# Side-chain changes in a minibinder against 8-oxo-dGTP diphosphatase

The target is 8-oxo-dGTP diphosphatase from Planctomycetota.

Target sequence: MSSVTRIAIAVVERDGRYLVGLRTKQQTLAGKAEFPGGKVEANETFEAAAIRECLEETGLEIEIVSHLDSVEWDYDHGRIALEFILCRVGSQQEPRPPFRWVAGNELPNLDWPDANQTVIQKL

Starting binder sequence: SGEEQLEEARERFIRRMPKLMDEEMAKAREEGVEDEDEAEADIAHALVSIYAASLIALRRYLERQQ

Co-folded model of the target and the binder:
């Protein structure tokens, strides 16, 4: 029986703009766009992981607003559980590069991982 | 309805994820990844970022239709 890998994605919104960065050279799909996030640690909630990962990656302190979606799937070697969490910043902080604020209507223009670009193009 | 459109997009995305995960994990193994658990999390994070962007875009589009 495979363990479940839990992942939190922080969707951080400010005035119709979203916090988005670029994947590093050490990561799979280097240079592609991404939201802050990562693996939920043992004894950690999805919400705590979103806050921790965002602070570590971008320097921003965020607040949880609501739950946007939860998705799960099985694949050959395990099970993935993800939560997409809507967040906001408490003040006018600027993120550490390469994270930046991107207008919602500009999100489709970013270079997302190739495997999923078809979904965005329909919009 | 907008809720039905969102649910359909979600189902299509989730249906594709097992194959996408298998493909990316296979690439990581071919490249000699040392920690497969970390690669799993990294790949899953990357692959769902476009879904998050699509969800935002679709919800914003549907809001403007009202």
């Amino acid at each position: 029986m495979s363990s479940v890998t839990r992942i939190a994605i922080a969707v951080v919104e400010r005035d119709g703009r979203y916090l988005v960065g670029l994947r590093t050279k050490q990561q799979t799909l280097a240079g592609k766009a991404e939201f802050p996030g990562g693996k939920v640690e043992a004894n950690e909630t999805f919400e705590a992981a979103a806050i921790r990962e965002c602070l570590e990656e971008t320097g921003l302190e965020i607040e949880i607003v609501s739950h946007l979606d939860s998705v799960e799937w099985d694949y050959d070697h395990g099970r993935i559980a993800l939560e997409f969490i809507l967040c906001r910043v408490g003040s006018q902080q600027e993120p550490r590069p390469p994270f930046r604020w991107v207008a919602g209507n500009e999100l489709p223009n970013l270079d997302w991982p190739d495997a999923n670009q078809t979904v965005i193009q329909k919009l | 309805s907008g809720e039905e459109q969102l649910e359909e997009a979600r189902e299509r995305f989730i249906r594709r994820m097992p194959k996408l995960m298998d493909e990316e994990m296979a690439k990581a193994r071919e490249e000699g990844v040392e920690d497969e658990d970390e690669a799993e999390a990294d790949i899953a994070h990357a692959l769902v970022s476009i879904y998050a962007a699509s969800l935002i875009a679709l919800r914003r589009y549907l809001e403007r239709q009202q």

All structures and binding outcomes here are computed predictions; none comes from measurement.

## R to E at position 16 and D to N at position 22

Under R to E at position 16 and D to N at position 22, predicted binding is essentially unaffected. In the binder's first helix, N22 keeps the aspartate's contacts and replaces a like-charge approach to target D76 with a hydrogen bond. E16 loses the arginine's marginal contact with target A115 and N116. The apparent electrostatic relief brings no net benefit, and the starting sequence remains the working design.

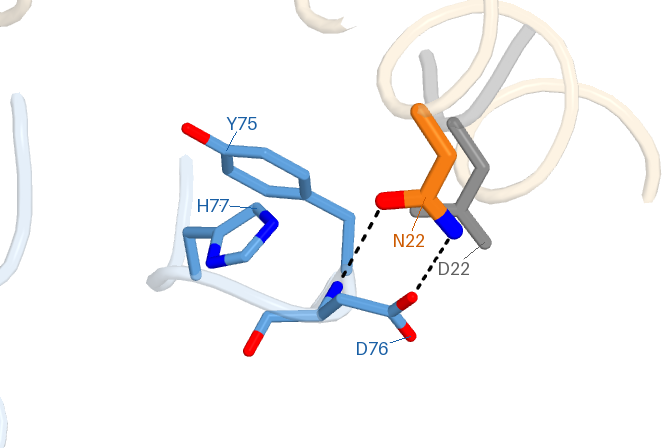
D to N at position 22, with the old side chain in gray, the new one in orange, and target Y75, D76 and H77 in blue. Only one of the repeated predictions is pictured each time, with dashes for its possible hydrogen bonds; a bond that most other predictions lack is treated as absent in the text.

## L to F at position 20

With L to F at position 20 introduced, modelled affinity holds steady. The leucine only grazes target A115, whereas the larger ring rests against it. An alanine offers little surface to bury, which may be why the contact adds so little. The change is not kept.

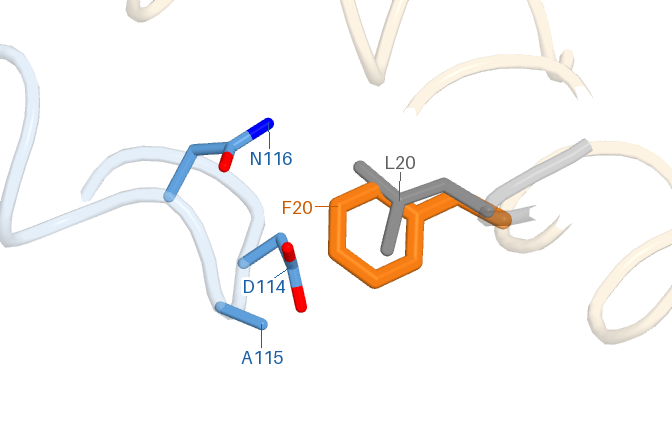
L to F at position 20, beside target D114, A115 and N116.

## A to Q at position 46 and L to A at position 55

Predicted affinity for A to Q at position 46 with L to A at position 55 is compromised. In the binder's second helix, A46 lies against target R23, and glutamine extends to L29 and P113 as well. Alanine at 55 gives up a light contact with target L68 and D69. The glutamine may crowd its site, or the leucine may have supported the binder's fold; this design cannot separate the two, and both changes are dropped.

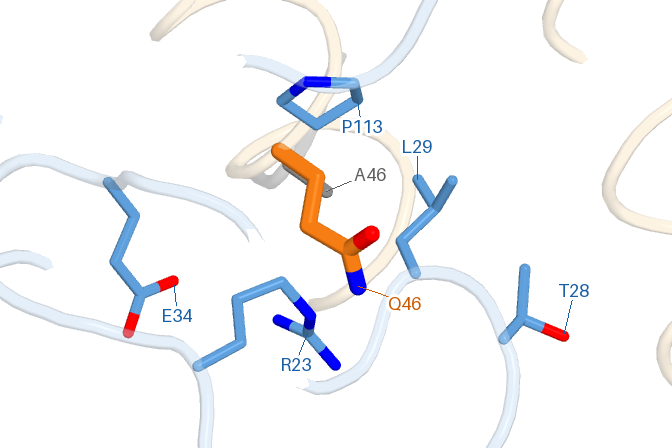
A to Q at position 46, among target R23, L29 and P113.

## S to Y at position 54

Against the working design, S to Y at position 54 is predicted to leave binding much the same. Serine barely reaches target V119, I120 and L123, while tyrosine lies against V119 and L123. Covering more of this hydrophobic patch brings no evident advantage, so serine stays.

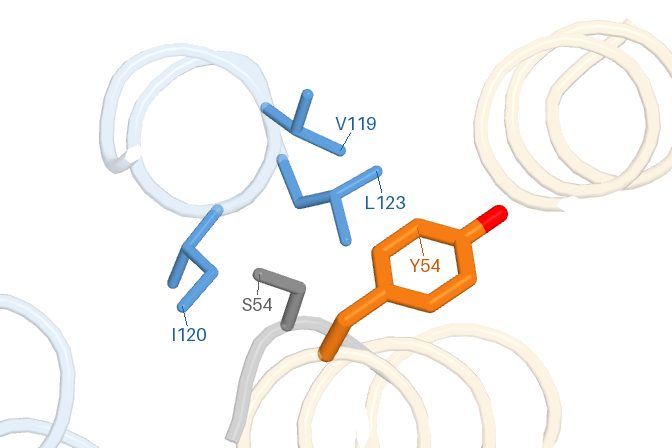
S to Y at position 54, with target V119, I120 and L123.

## A to L at position 9

Under A to L at position 9, computed binding to the target is better. Alanine at this first-helix site has no consistent contact, but leucine reaches target V119, and binder Y51 also settles against target V71. The added nonpolar burial plausibly outweighs the loss of a hydrogen bond between binder R29 and target H77. This becomes the working design.

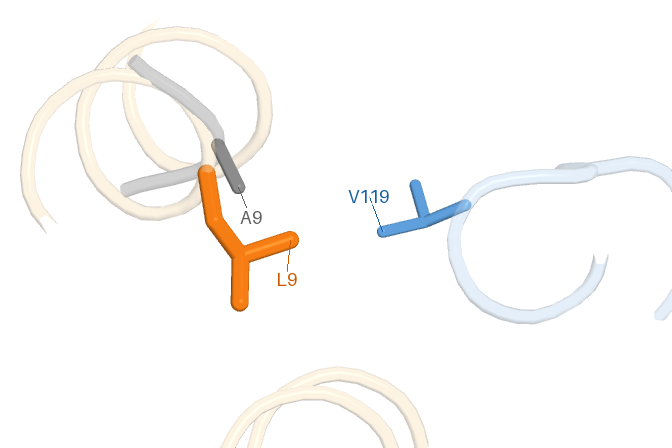
A to L at position 9, next to target V119.

## A to Q at position 52 and L to Y at position 58

With A to Q at position 52 and L to Y at position 58 introduced, predicted affinity falls sharply. The partners stay the same: target F35 and F84 for position 52, and target L123 for position 58. A likely explanation is that glutamine forces a larger, polar group against aromatic rings where a methyl fitted, although the tyrosine may share the blame. Binder D42 also loses a backbone hydrogen bond with target R23. Neither change is retained.

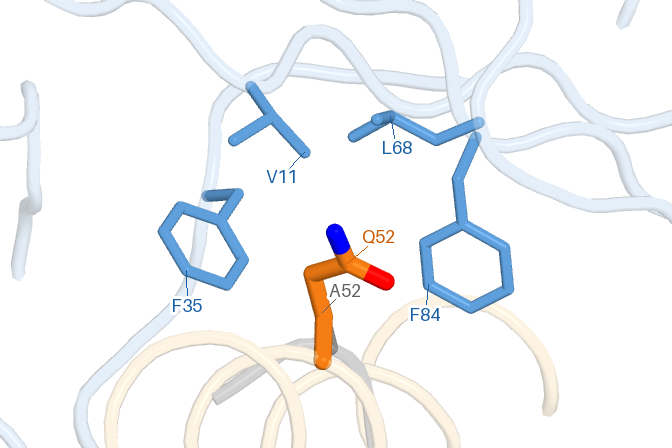
A to Q at position 52, among target V11, F35, L68 and F84.

## P to H at position 18 and L to H at position 20

Expected affinity for P to H at position 18 with L to H at position 20 is unaltered. Binder H18 preserves the proline's packing with target D74 and Y75 and adds hydrogen bonds to D74 and D76. Binder H20 brushes target D114, where leucine had no lasting contact. The new bonds may merely replace bonds to water, and the working design stands.

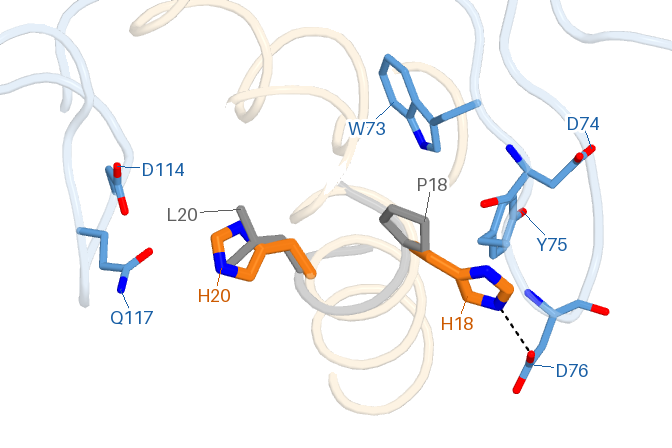
P to H at position 18 and L to H at position 20, with target D74, Y75, D76 and D114.

## I to V at position 56

Relative to the working design, I to V at position 56 is predicted to give an equivalent binder. Isoleucine touches target V11, Y18, F35 and L107; valine, a carbon shorter, keeps only Y18 and L107. This hydrophobic site seems to tolerate a little less bulk, but isoleucine is retained.

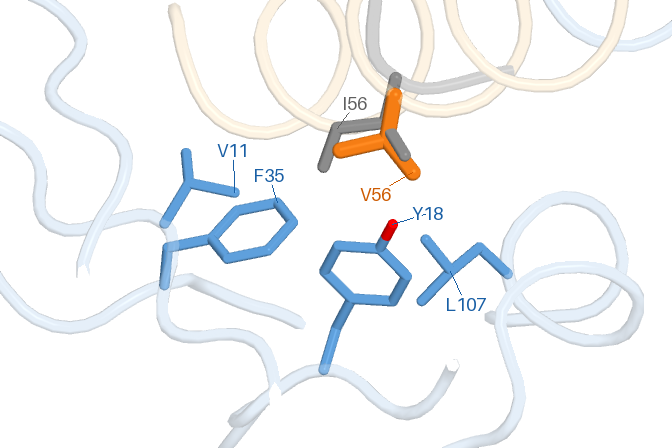
I to V at position 56, among target V11, Y18, F35 and L107.

## V to A at position 48

Under V to A at position 48, modelled binding is better. Alanine gives up the valine's contact with target W73 but still meets I9, L82 and F84 on the target's strands. Binder S49 gains a hydrogen bond to the backbone of target F35, binder F13 reaches target L82, and binder I50 shifts from target W112 to P113. These adjustments suggest that the smaller side chain lets the helix seat more comfortably. The change joins L9 in the working design.

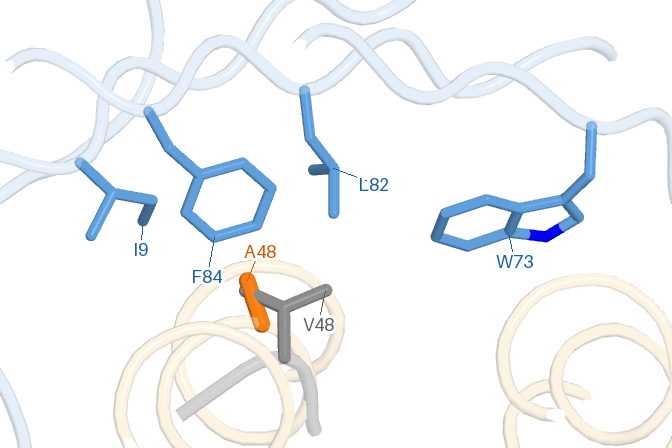
V to A at position 48, with target I9, W73, L82 and F84.

## E to F at position 40 and R to E at position 59

With E to F at position 40 and R to E at position 59 in place, computed affinity holds steady. Phenylalanine lies against target T5, Y75 and I80 but cannot make the glutamate's hydrogen bonds to T5 and Y75. Position 59 loses its bond to the backbone of target L68. New hydrogen bonding between binder D22 and target Y75 may offset these losses. The pair is set aside.

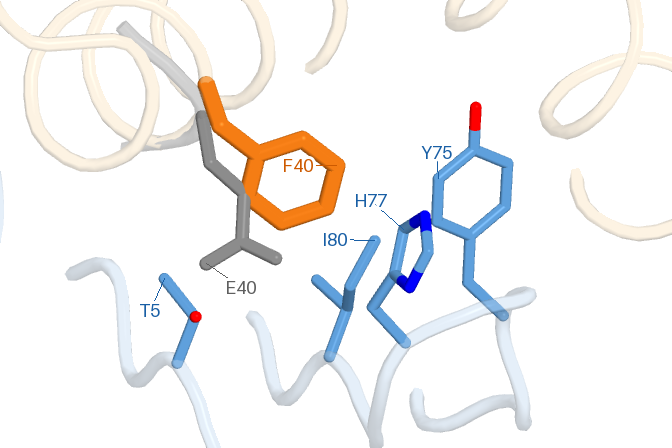
E to F at position 40, near target T5, Y75, H77 and I80.

## D to E at position 37 and I to G at position 50

Predicted affinity for D to E at position 37 with I to G at position 50 is improved. Neither acid at 37 has a stable target contact, and glycine only skims target W112 and P113, where isoleucine pressed against P113. Elsewhere, binder R16 gains a salt bridge with target D114, and binder D22 hydrogen bonds to target Y75. Removing bulk may ease the fit against the target's loop, while glutamate generally suits a helix better than aspartate. Neither change is tested alone, and both are carried forward.

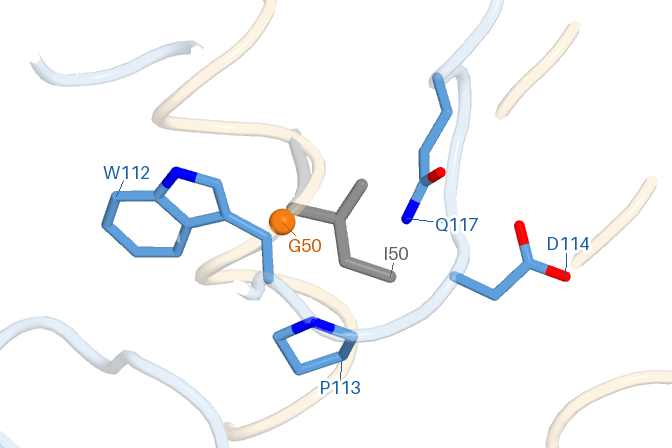
I to G at position 50, beside target W112, P113, D114 and Q117.

## S to D at position 54

Against the new working design, S to D at position 54 is predicted to leave affinity unchanged. Aspartate keeps the serine's contact with target I120 and adds packing and a backbone hydrogen bond with target N116. The cost of partly burying a charge may cancel that gain. Serine again stays.

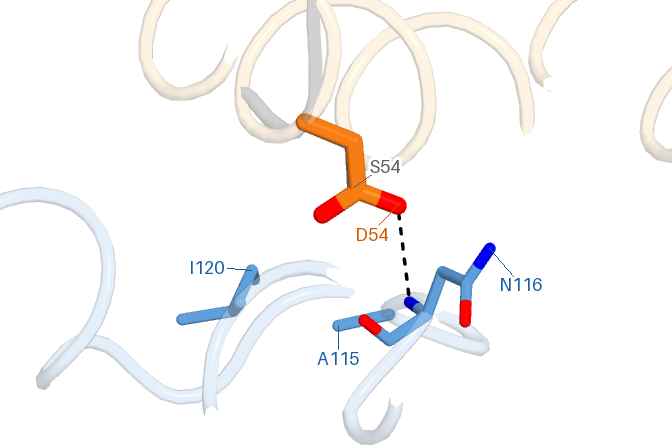
S to D at position 54, with target A115, N116 and I120.

## R to Q at position 12 and E to Y at position 40

Under R to Q at position 12 and E to Y at position 40, expected binding is unaffected. Glutamine loosens the arginine's contact with target N116. Tyrosine removes a negative charge near target D76 and hydrogen bonds to target H77, but binder D22 loses its hold on target Y75 and now lies near D76 itself. One repulsion appears to be traded for another, and the changes are not adopted.

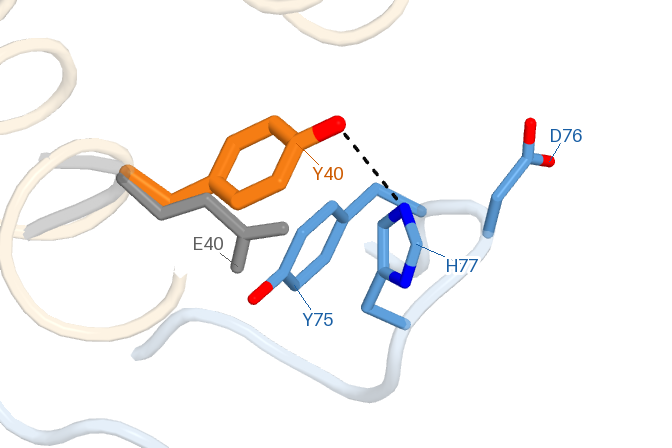
E to Y at position 40, beside target Y75, D76 and H77.

## E to M at position 40 and S to K at position 49

With E to M at position 40 and S to K at position 49 introduced, modelled affinity falls. Methionine retains contact with target Y75 and adds I80. Lysine keeps the serine's contacts and forms a salt bridge with target E34, but brings its charge near target R23, while binder H45 loses its hydrogen bond to the backbone of target F35. Because position 40 accepts other large residues, crowding and repulsion from lysine are the likelier cause, though this is not isolated. Both changes are discarded.

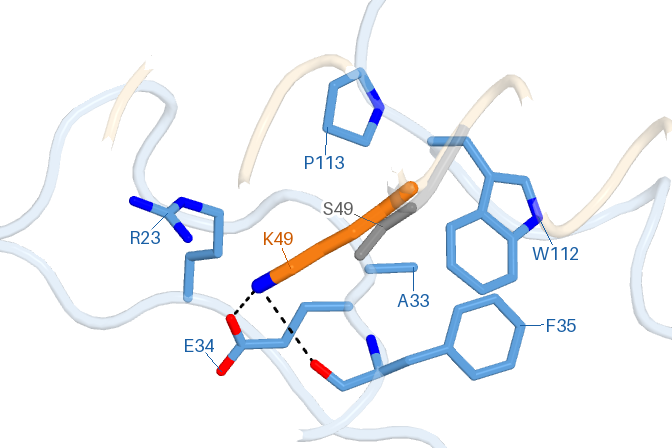
S to K at position 49, among target R23, E34, F35 and W112.

## R to H at position 10 and R to T at position 16

Computed affinity for R to H at position 10 with R to T at position 16 is unaltered. Histidine stays against target V71 and replaces the salt bridge to target D69 with a hydrogen bond. Threonine loses the bridge to target D114 altogether. Neither ion pair seems essential, although the working design keeps both arginines.

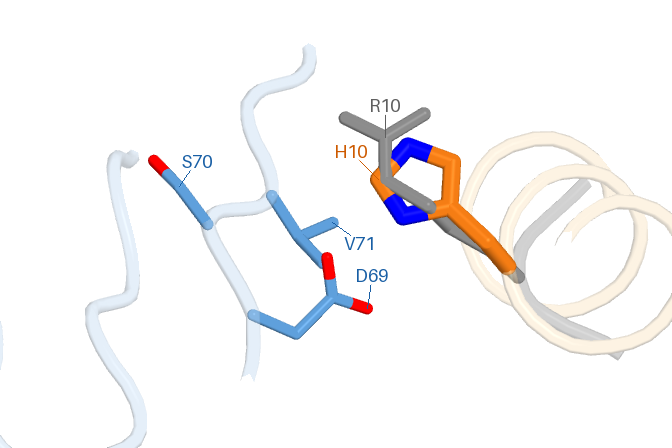
R to H at position 10, with target D69, S70 and V71.

## R to E at position 60

Compared with the working design, R to E at position 60 is predicted to bind about equally well. Near the end of the second helix, arginine rests on target G104, whereas glutamate hydrogen bonds to target Y18. One modest contact apparently substitutes for the other despite the reversed charge, and the change is not taken up.

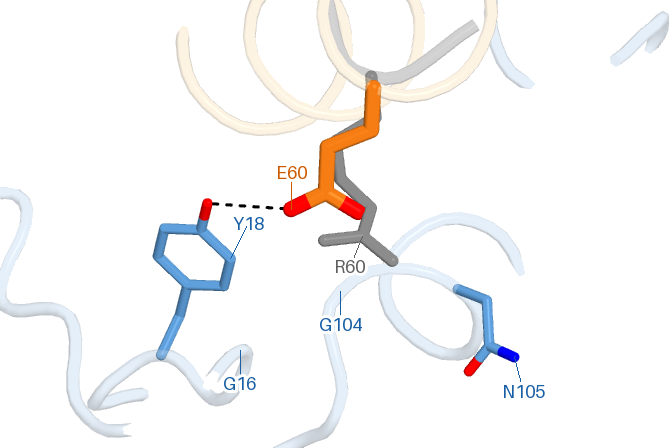
R to E at position 60, near target G16, Y18, G104 and N105.

## R to Q at position 16 and E to Y at position 40

Under R to Q at position 16 and E to Y at position 40, predicted binding is about the same. Glutamine forfeits the salt bridge with target D114. Tyrosine adds packing with target H77 to that with Y75, and binder D22 again exchanges its bonds to Y75 for proximity to target D76. Gains and losses seem to balance, leaving the working design as it is.

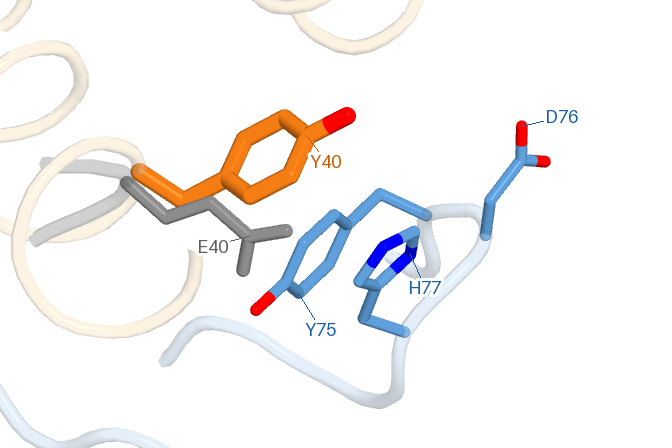
E to Y at position 40, with target Y75, D76 and H77.

## The final design and the target's preferences

The best design of the series combines A to L at position 9, D to E at position 37, V to A at position 48 and I to G at position 50. It is predicted to bind far better than the starting sequence, and its interface is modelled with confidence.

Final binder sequence: SGEEQLEELRERFIRRMPKLMDEEMAKAREEGVEDEEEAEADIAHALASGYAASLIALRRYLERQQ

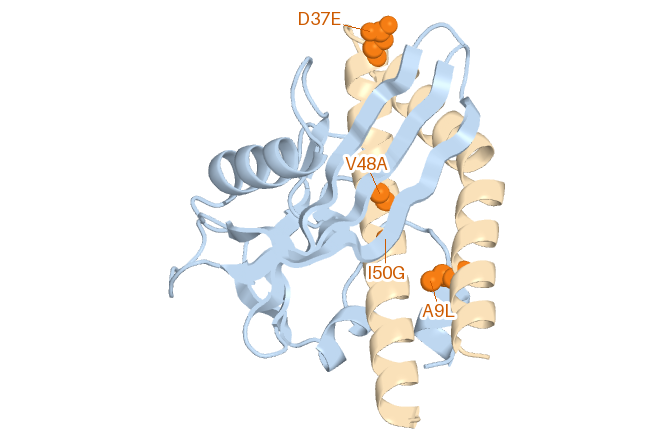
The final complex, with the target in pale blue, the binder in pale orange, and side chains that differ from the start as orange spheres.

The predictions favor a second helix that presents small side chains at the center of the interface. Alanine suits position 48, against target I9, L82 and F84. On the less direct evidence of paired changes, so do alanine at 46 and 52, serine at 49 and glycine at 50. Around them, binder D42 pairs with target R23, binder H45 and S49 bond to the backbone of target F35, and binder Y51 bonds to target D69, although positions 42, 45 and 51 are never varied.

Larger nonpolar residues are favored farther out: leucine at 9 to reach target V119, and isoleucine or valine at 56 against target Y18 and L107. In the first helix, binder F13, I14, M17 and M21 cover the target's strand surface around V71 and W73. Positions 10, 16, 20, 40, 54 and 60 accept varied chemistry, and extra contacts there bring little predicted benefit.

The predictions chiefly disfavor long polar or charged side chains at 46, 49 and 52. Each appears, alongside a second change, in a design with weaker modelled binding, and the largest loss accompanies glutamine at 52, against target F35 and F84.